User: The target is a saposin B-type domain-containing protein from Acrobeloides nanus.

Target sequence: MSCTVCTNAVVYIQANPFETYSQVNSYLKNDCKSYGSYSKQCEHILNTYLPQIYDEAHHPWQTANDICNGDLKLCSDNK

Starting nanobody, numbered sequentially: QVQLQESGGGLVQAGGSLRLSCAASGRLSDFLLLGWYRQAPGKERELVATIDPDGKTGYADSVRGRFTIARDNAKNTVYLQMNSLNPEDTAVYYCNALRFNVVEYNNEFYWGQGTQVTVSS

All structures and outcomes here are computed predictions, with no binding measured.

The first mutant has tyrosine in place of the nanobody's Thr50, leucine in place of Gly58 and phenylalanine in place of Asn106. The CDR2 residues Thr50 and Gly58 respectively touch and graze target Phe18, while Asn106 in CDR3 hydrogen-bonds to the backbone of target Ala64 and Asn65. Is complex formation predicted to be favoured or disfavoured?

Reply: Strongly disfavoured, with no reliable complex predicted. Added bulk may crowd target Phe18, and phenylalanine has no hydrogen-bonding side chain.

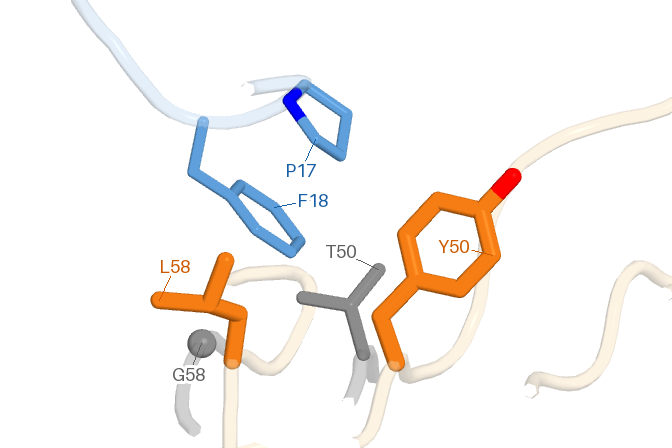
The Thr50 and Gly58 replacements near target Pro17 and Phe18, with old side chains gray, new ones orange and target residues blue. Throughout, dashed lines are the polar contacts of just the one model drawn; the description keeps to bonds found in a majority of the models.

User: Does predicted binding survive tyrosine in place of Thr50 with arginine in place of Leu98, a CDR3 residue resting on target Gln14 and Ala15?

Reply: No, it weakens sharply, leaving no convincing placement. Arginine may bring charge into a spot suited to a hydrophobic side chain, though tyrosine could also be responsible.

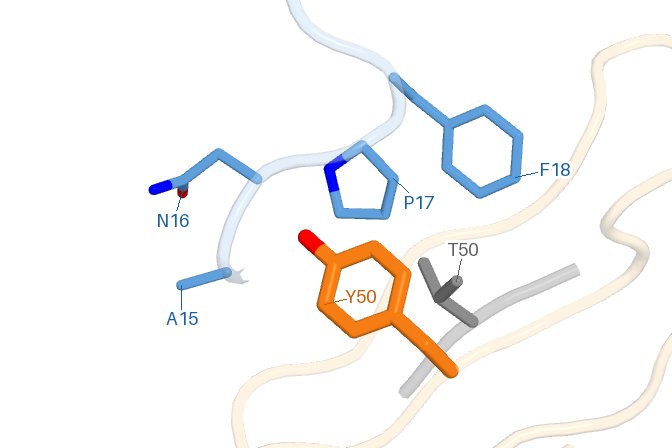
The Thr50 replacement with target Ala15, Asn16, Pro17 and Phe18.

User: Judge leucine in place of Thr50 with tryptophan in place of Phe100, CDR3's contact with target Val11. Does predicted binding drop?

Reply: Yes, steeply, and the binding position is uncertain. Both side chains grow and may not fit.

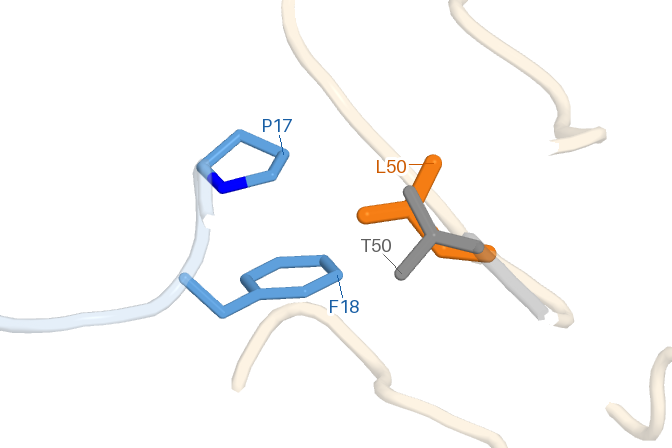
The Thr50 replacement with target Pro17 and Phe18.

User: What's the likely effect of glutamine in place of Tyr59 and histidine in place of Phe109? Tyr59 in CDR2 grazes target Phe18, and Phe109 in CDR3 lies against target Gln14 and Pro60.

Reply: A predicted gain in binding, making this the parent. Gln59 remains peripheral. His109 keeps both contacts and hydrogen-bonds to target Gln14 and the Pro60 backbone, so a polar ring plausibly suits this spot. Binder Asn106 gains a hydrogen bond to target Thr63, and Asn107 shifts its packing from target Val11 and Gln14 to Thr63.

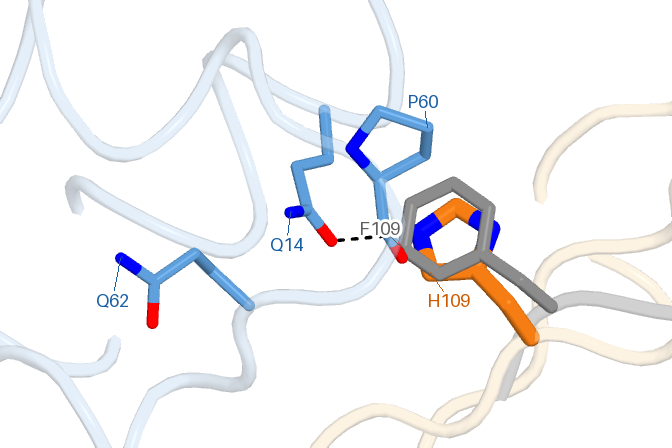
The Phe109 replacement with target Gln14, Pro60 and Gln62.

User: Take lysine in place of Leu32, threonine in place of Gly58 and tyrosine in place of Phe100. Leu32 in CDR1 brushes target Val11 and Ala15, and Phe100 covers that valine. Is the modelled complex favoured or disfavoured?

Reply: Heavily disfavoured, with no dependable structure. A charge and a hydroxyl may be unwelcome on this nonpolar patch.

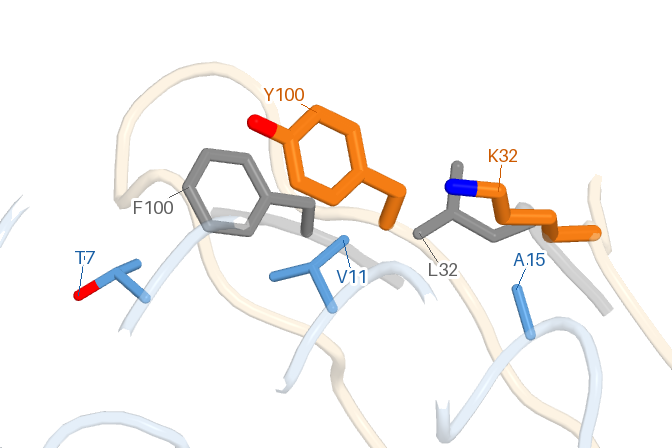
The Phe100 and Leu32 replacements with target Thr7, Val11 and Ala15.

User: Does predicted binding survive tyrosine in place of Leu33, methionine in place of Phe100 and threonine in place of Asn107? Leu33 in CDR1 meets target Ala15 and Pro17. Asn107 in CDR3 touches target Thr63 and hydrogen-bonds to Gln14 and the Ala64 backbone.

Reply: No, it weakens greatly. Thr107 keeps both bonds and Met100 still reaches target Val11. Tyr33 trades target Ala15 for Gln14, and binder Leu98 also leaves Ala15, so poorer coverage there may contribute, but the contacts hardly explain so large a loss.

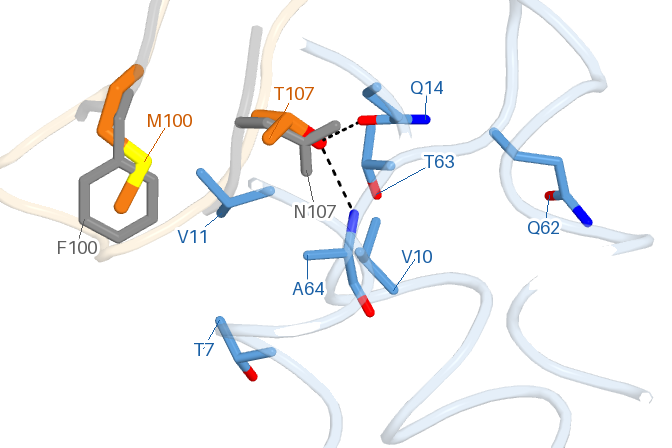
The Asn107 and Phe100 replacements with target Thr7, Val11, Gln14 and Ala64.

User: Judge tryptophan in place of Leu33 with arginine in place of Tyr105, which sits in CDR3 against target Thr7. Does predicted binding drop?

Reply: Yes, a long way. Trp33 keeps leucine's contacts and hydrogen-bonds to the backbone of target Gln14. However, Arg105 only skims the target, and binder Asn106 loses its bond to target Thr63. Losing the tyrosine ring is the likelier cause.

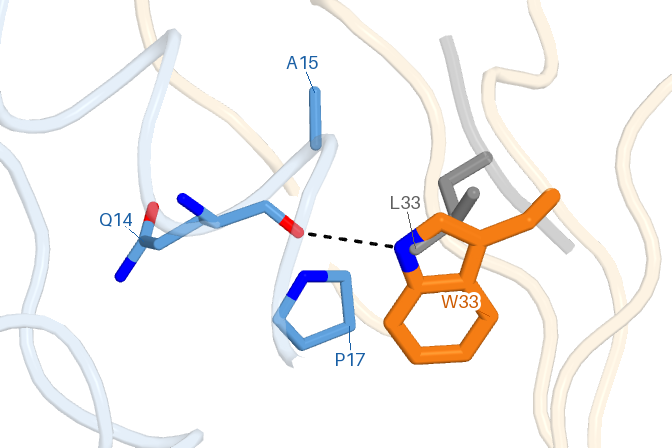
The Leu33 replacement with target Gln14, Ala15 and Pro17.

User: What's the likely effect of glutamate in place of Thr50, methionine in place of Leu98 and aspartate in place of Asn107, at the contacts with target Phe18, Ala15 and Gln14?

Reply: A large predicted loss, with no credible complex. Two new negative charges may be costly to bury without positive partners.

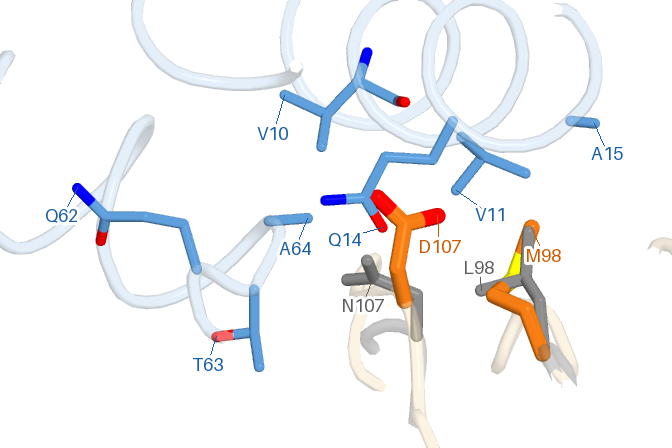
The Asn107 and Leu98 replacements, overlaid on the parent's pose, with target Val11, Gln14, Ala15 and Thr63.

User: Is the modelled complex favoured or disfavoured by isoleucine in place of Leu98, beside target Gln14 and Ala15, and glutamine in place of Phe100, on target Val11?

Reply: Strongly disfavoured. Ile98 only grazes target Gln14, Gln100 scarcely reaches Val11, and binder Asn106 and Asn107 lose their contacts with target Thr63. Earlier branching and a lost aromatic ring probably leave the helix poorly covered.

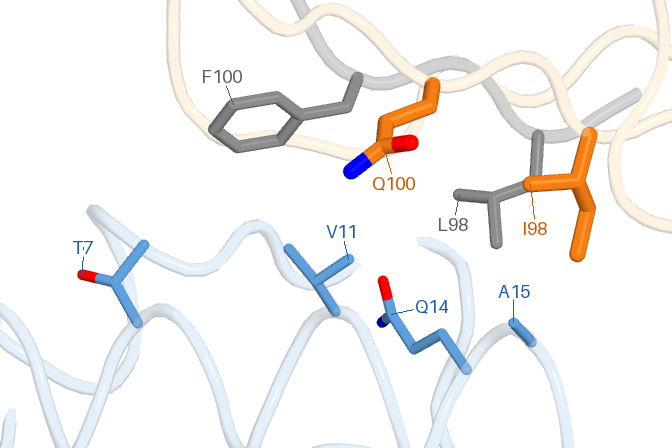
The Leu98 and Phe100 replacements with target Thr7, Val11, Gln14 and Ala15.

User: Does predicted binding survive isoleucine in place of Leu33 and arginine in place of Leu98? Both leucines touch target Ala15.

Reply: No, it weakens severely, and no clear arrangement emerges. Altered shape and added charge may both disturb the packing around that alanine.

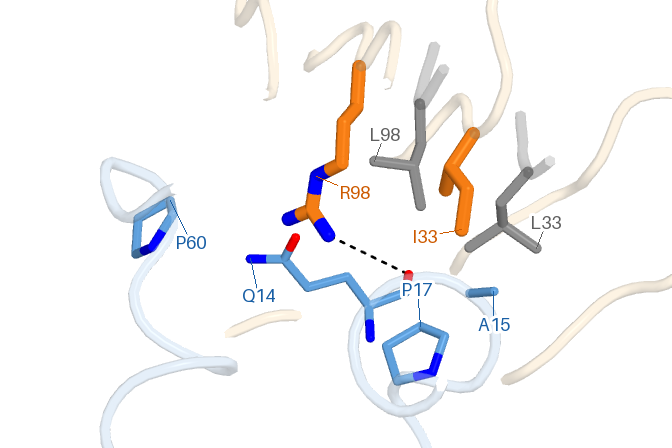
The Leu33 and Leu98 replacements with target Gln14, Ala15, Pro17 and Pro60.

User: Judge proline in place of Leu32, isoleucine in place of Leu33 and asparagine in place of Gly58. The leucines face target Ala15, and the glycine borders Phe18. Does predicted binding drop?

Reply: Yes, sharply, without a trustworthy placement. Proline could distort CDR1, while position 58 may lack room for a side chain.

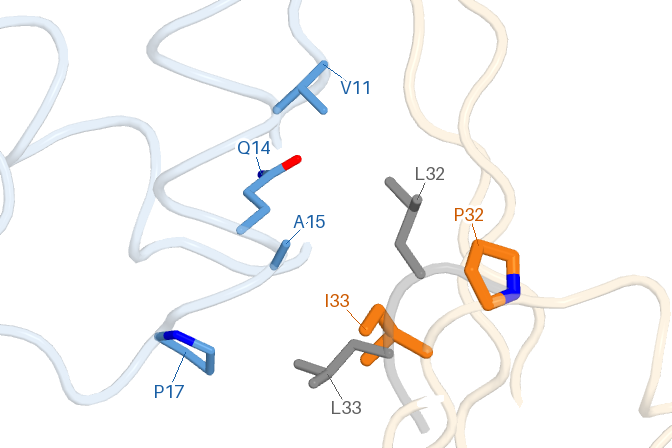
The Leu33 and Leu32 replacements with target Val11, Gln14, Ala15 and Pro17.

User: What's the likely effect of valine in place of Phe31, tryptophan in place of Leu33 and glutamate in place of Asn106? Phe31 in CDR1 has no stable contact, and Leu33 meets target Ala15 and Pro17. Asn106 hydrogen-bonds to target Thr63 and the Ala64 and Asn65 backbone.

Reply: A predicted gain in binding, and this becomes the parent. Val31 makes no lasting contact. Trp33 again adds its bond to the target Gln14 backbone. Glu106 keeps its predecessor's backbone bonds and lies against target Thr63 and Ala64. Binder Leu32 settles onto target Ala15 as Leu98 leaves it, and Tyr105 gains contact with target Val11 and a bond to Asn8, although Asn107 loses target Thr63 and Ala64. Tryptophan's broad ring and hydrogen-bond donor plausibly help, but its share cannot be separated.

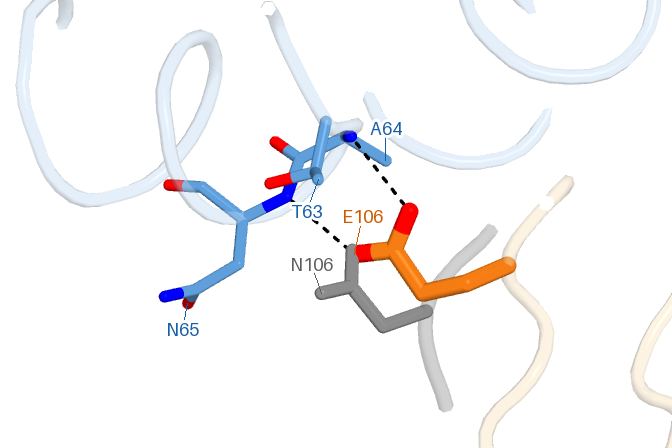
The Asn106 replacement with target Thr63, Ala64 and Asn65.

User: Take glycine in place of Leu32, now on target Ala15, and aspartate in place of Asn107, which hydrogen-bonds to target Gln14 and the Val11 backbone. Is the modelled complex favoured or disfavoured?

Reply: Heavily disfavoured, with no reliable docking. Glycine removes a hydrophobic contact, and aspartate cannot donate hydrogen bonds as the amide can, so either could be responsible.

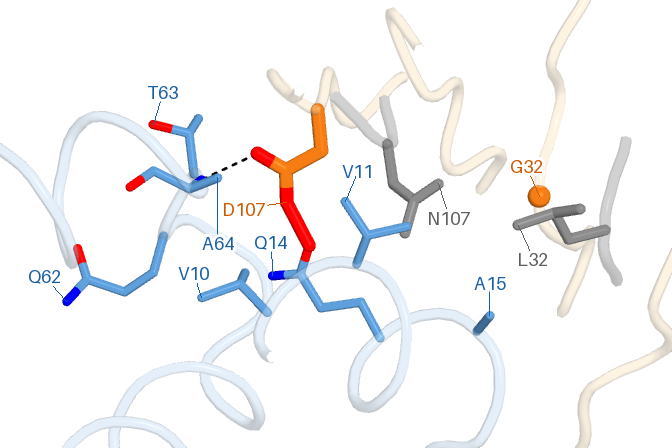
The Asn107 and Leu32 replacements with target Val11, Gln14, Ala15 and Thr63.

User: Does predicted binding survive tyrosine in place of Trp33 and isoleucine in place of Asn107? Both old residues hydrogen-bond to target Gln14.

Reply: No, it weakens greatly. Tyr33 still covers target Ala15 and Pro17, and Ile107 touches target Val11 and Gln14, but neither forms hydrogen bonds. Packing alone apparently cannot compensate.

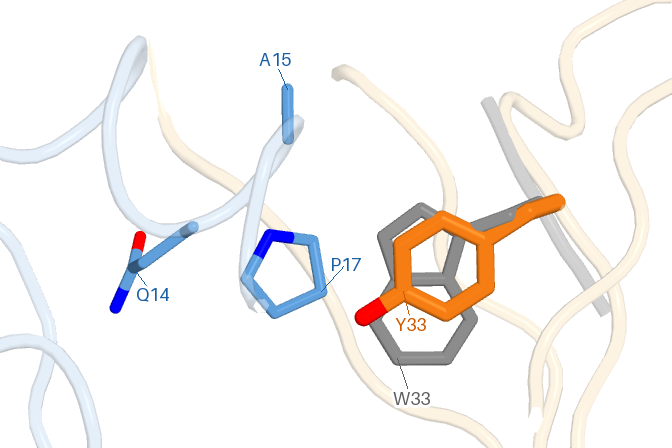
The Trp33 replacement with target Gln14, Ala15 and Pro17.

User: Judge proline in place of Trp33, leucine in place of Gln59 and leucine in place of His109. The old residues respectively cover target Ala15 and Pro17, graze Phe18 and rest on Pro60. Does predicted binding drop?

Reply: Yes, steeply. Both new leucines keep the old contacts, but Pro33 loses hold of the target and binder Leu32 leaves target Ala15. Disruption of CDR1 is the likeliest explanation.

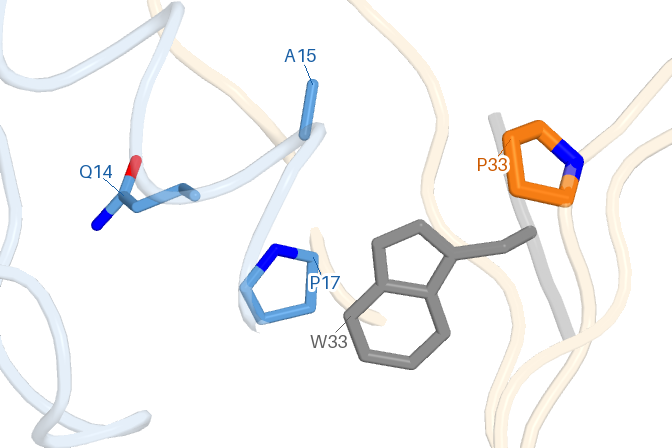
The Trp33 replacement with target Gln14, Ala15 and Pro17.

User: What's the likely effect of methionine in place of Thr50, phenylalanine in place of Gln59 and phenylalanine in place of His109? The first two old residues adjoin target Phe18, and the histidine meets Pro60.

Reply: A predicted loss, though a more moderate one. Met50 additionally reaches target Pro17, Phe109 adds target Gln14, and Phe59 stays peripheral. These extra contacts don't explain the decline.

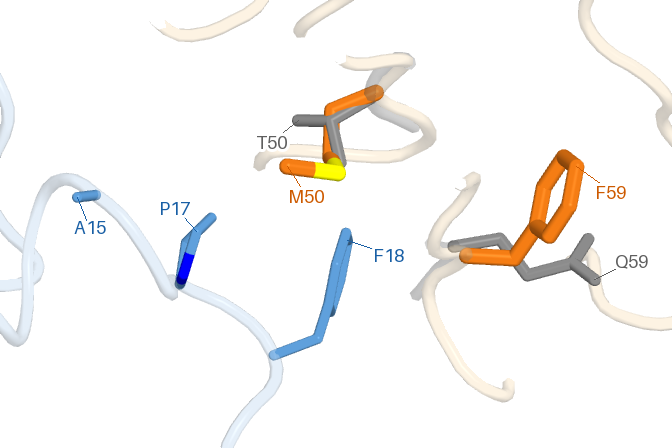
The Thr50 and Gln59 replacements with target Ala15, Pro17 and Phe18.

User: Take methionine in place of Phe100, arginine in place of Tyr105 and tyrosine in place of Glu106. Phe100 covers target Val11, Tyr105 spans target Thr7, Asn8 and Val11, and Glu106 grips target Thr63 through Asn65. Is the modelled complex favoured or disfavoured?

Reply: Strongly disfavoured. Met100 loses steady contact, Arg105 keeps only the bond to target Asn8, and Tyr106 merely brushes target Val11. CDR3 probably loses both its aromatic packing and its backbone anchor.

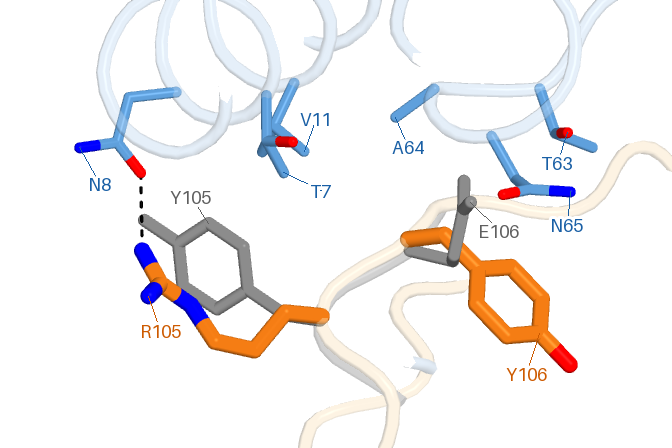
The Tyr105 and Glu106 replacements with target Thr7, Asn8, Val11, Thr63, Ala64 and Asn65.

User: Does predicted binding survive methionine in place of Phe100 and histidine in place of Glu106, with Tyr105 retained?

Reply: No, it weakens sharply. Met100 touches target Val11, but His106 lacks the bonds to the target Ala64 and Asn65 backbone. A ring may fit poorly here, though methionine could share responsibility.

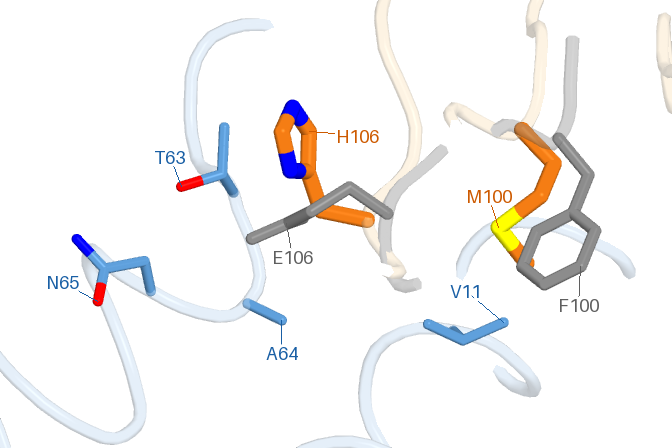
The Glu106 and Phe100 replacements with target Val11, Thr63, Ala64 and Asn65.

User: Which design comes out best, and what does this target want?

Reply: The parent carrying Val31, Trp33, Gln59, Glu106 and His109 is predicted to bind far better than the start, with a confidently modelled interface.

Final sequence: QVQLQESGGGLVQAGGSLRLSCAASGRLSDVLWLGWYRQAPGKERELVATIDPDGKTGQADSVRGRFTIARDNAKNTVYLQMNSLNPEDTAVYYCNALRFNVVEYENEHYWGQGTQVTVSS

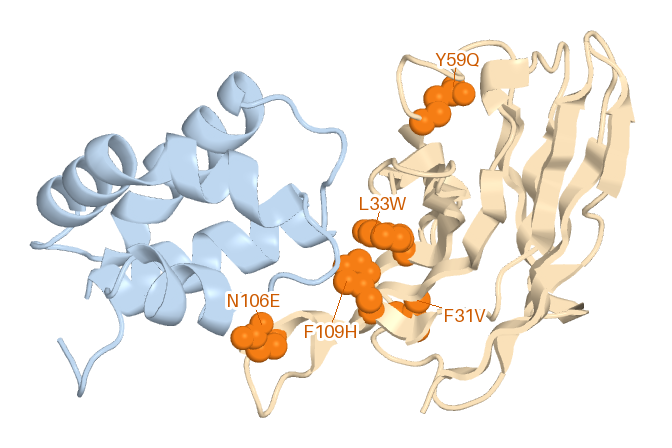
The final complex, with the target pale blue, the binder pale orange and side chains that differ from the start as orange spheres.

Every mutant combines replacements, so individual preferences are inferences. Along the target helix from Thr7 to Ala15, the predictions favor hydrophobic coverage by binder Leu32, Leu98, Phe100 and Tyr105. They also favor hydrogen bonding at target Gln14, from binder Trp33 to its backbone and from the neutral amide of Asn107.

On the target's loops, they favor keeping binder Leu47 and the small Thr50 against Phe18, with Gly58 nearby, and binder Tyr37, His109 and Trp111 around Pro60. Binder position 106 does best with glutamate or asparagine, bonded to the backbone of target Ala64 and Asn65.

The predictions argue against larger side chains at binder positions 50 and 58, rings at 106, proline at 32 or 33, charges at 32, 98, 105 or 107, and giving up the aromatic residues at 100 and 105.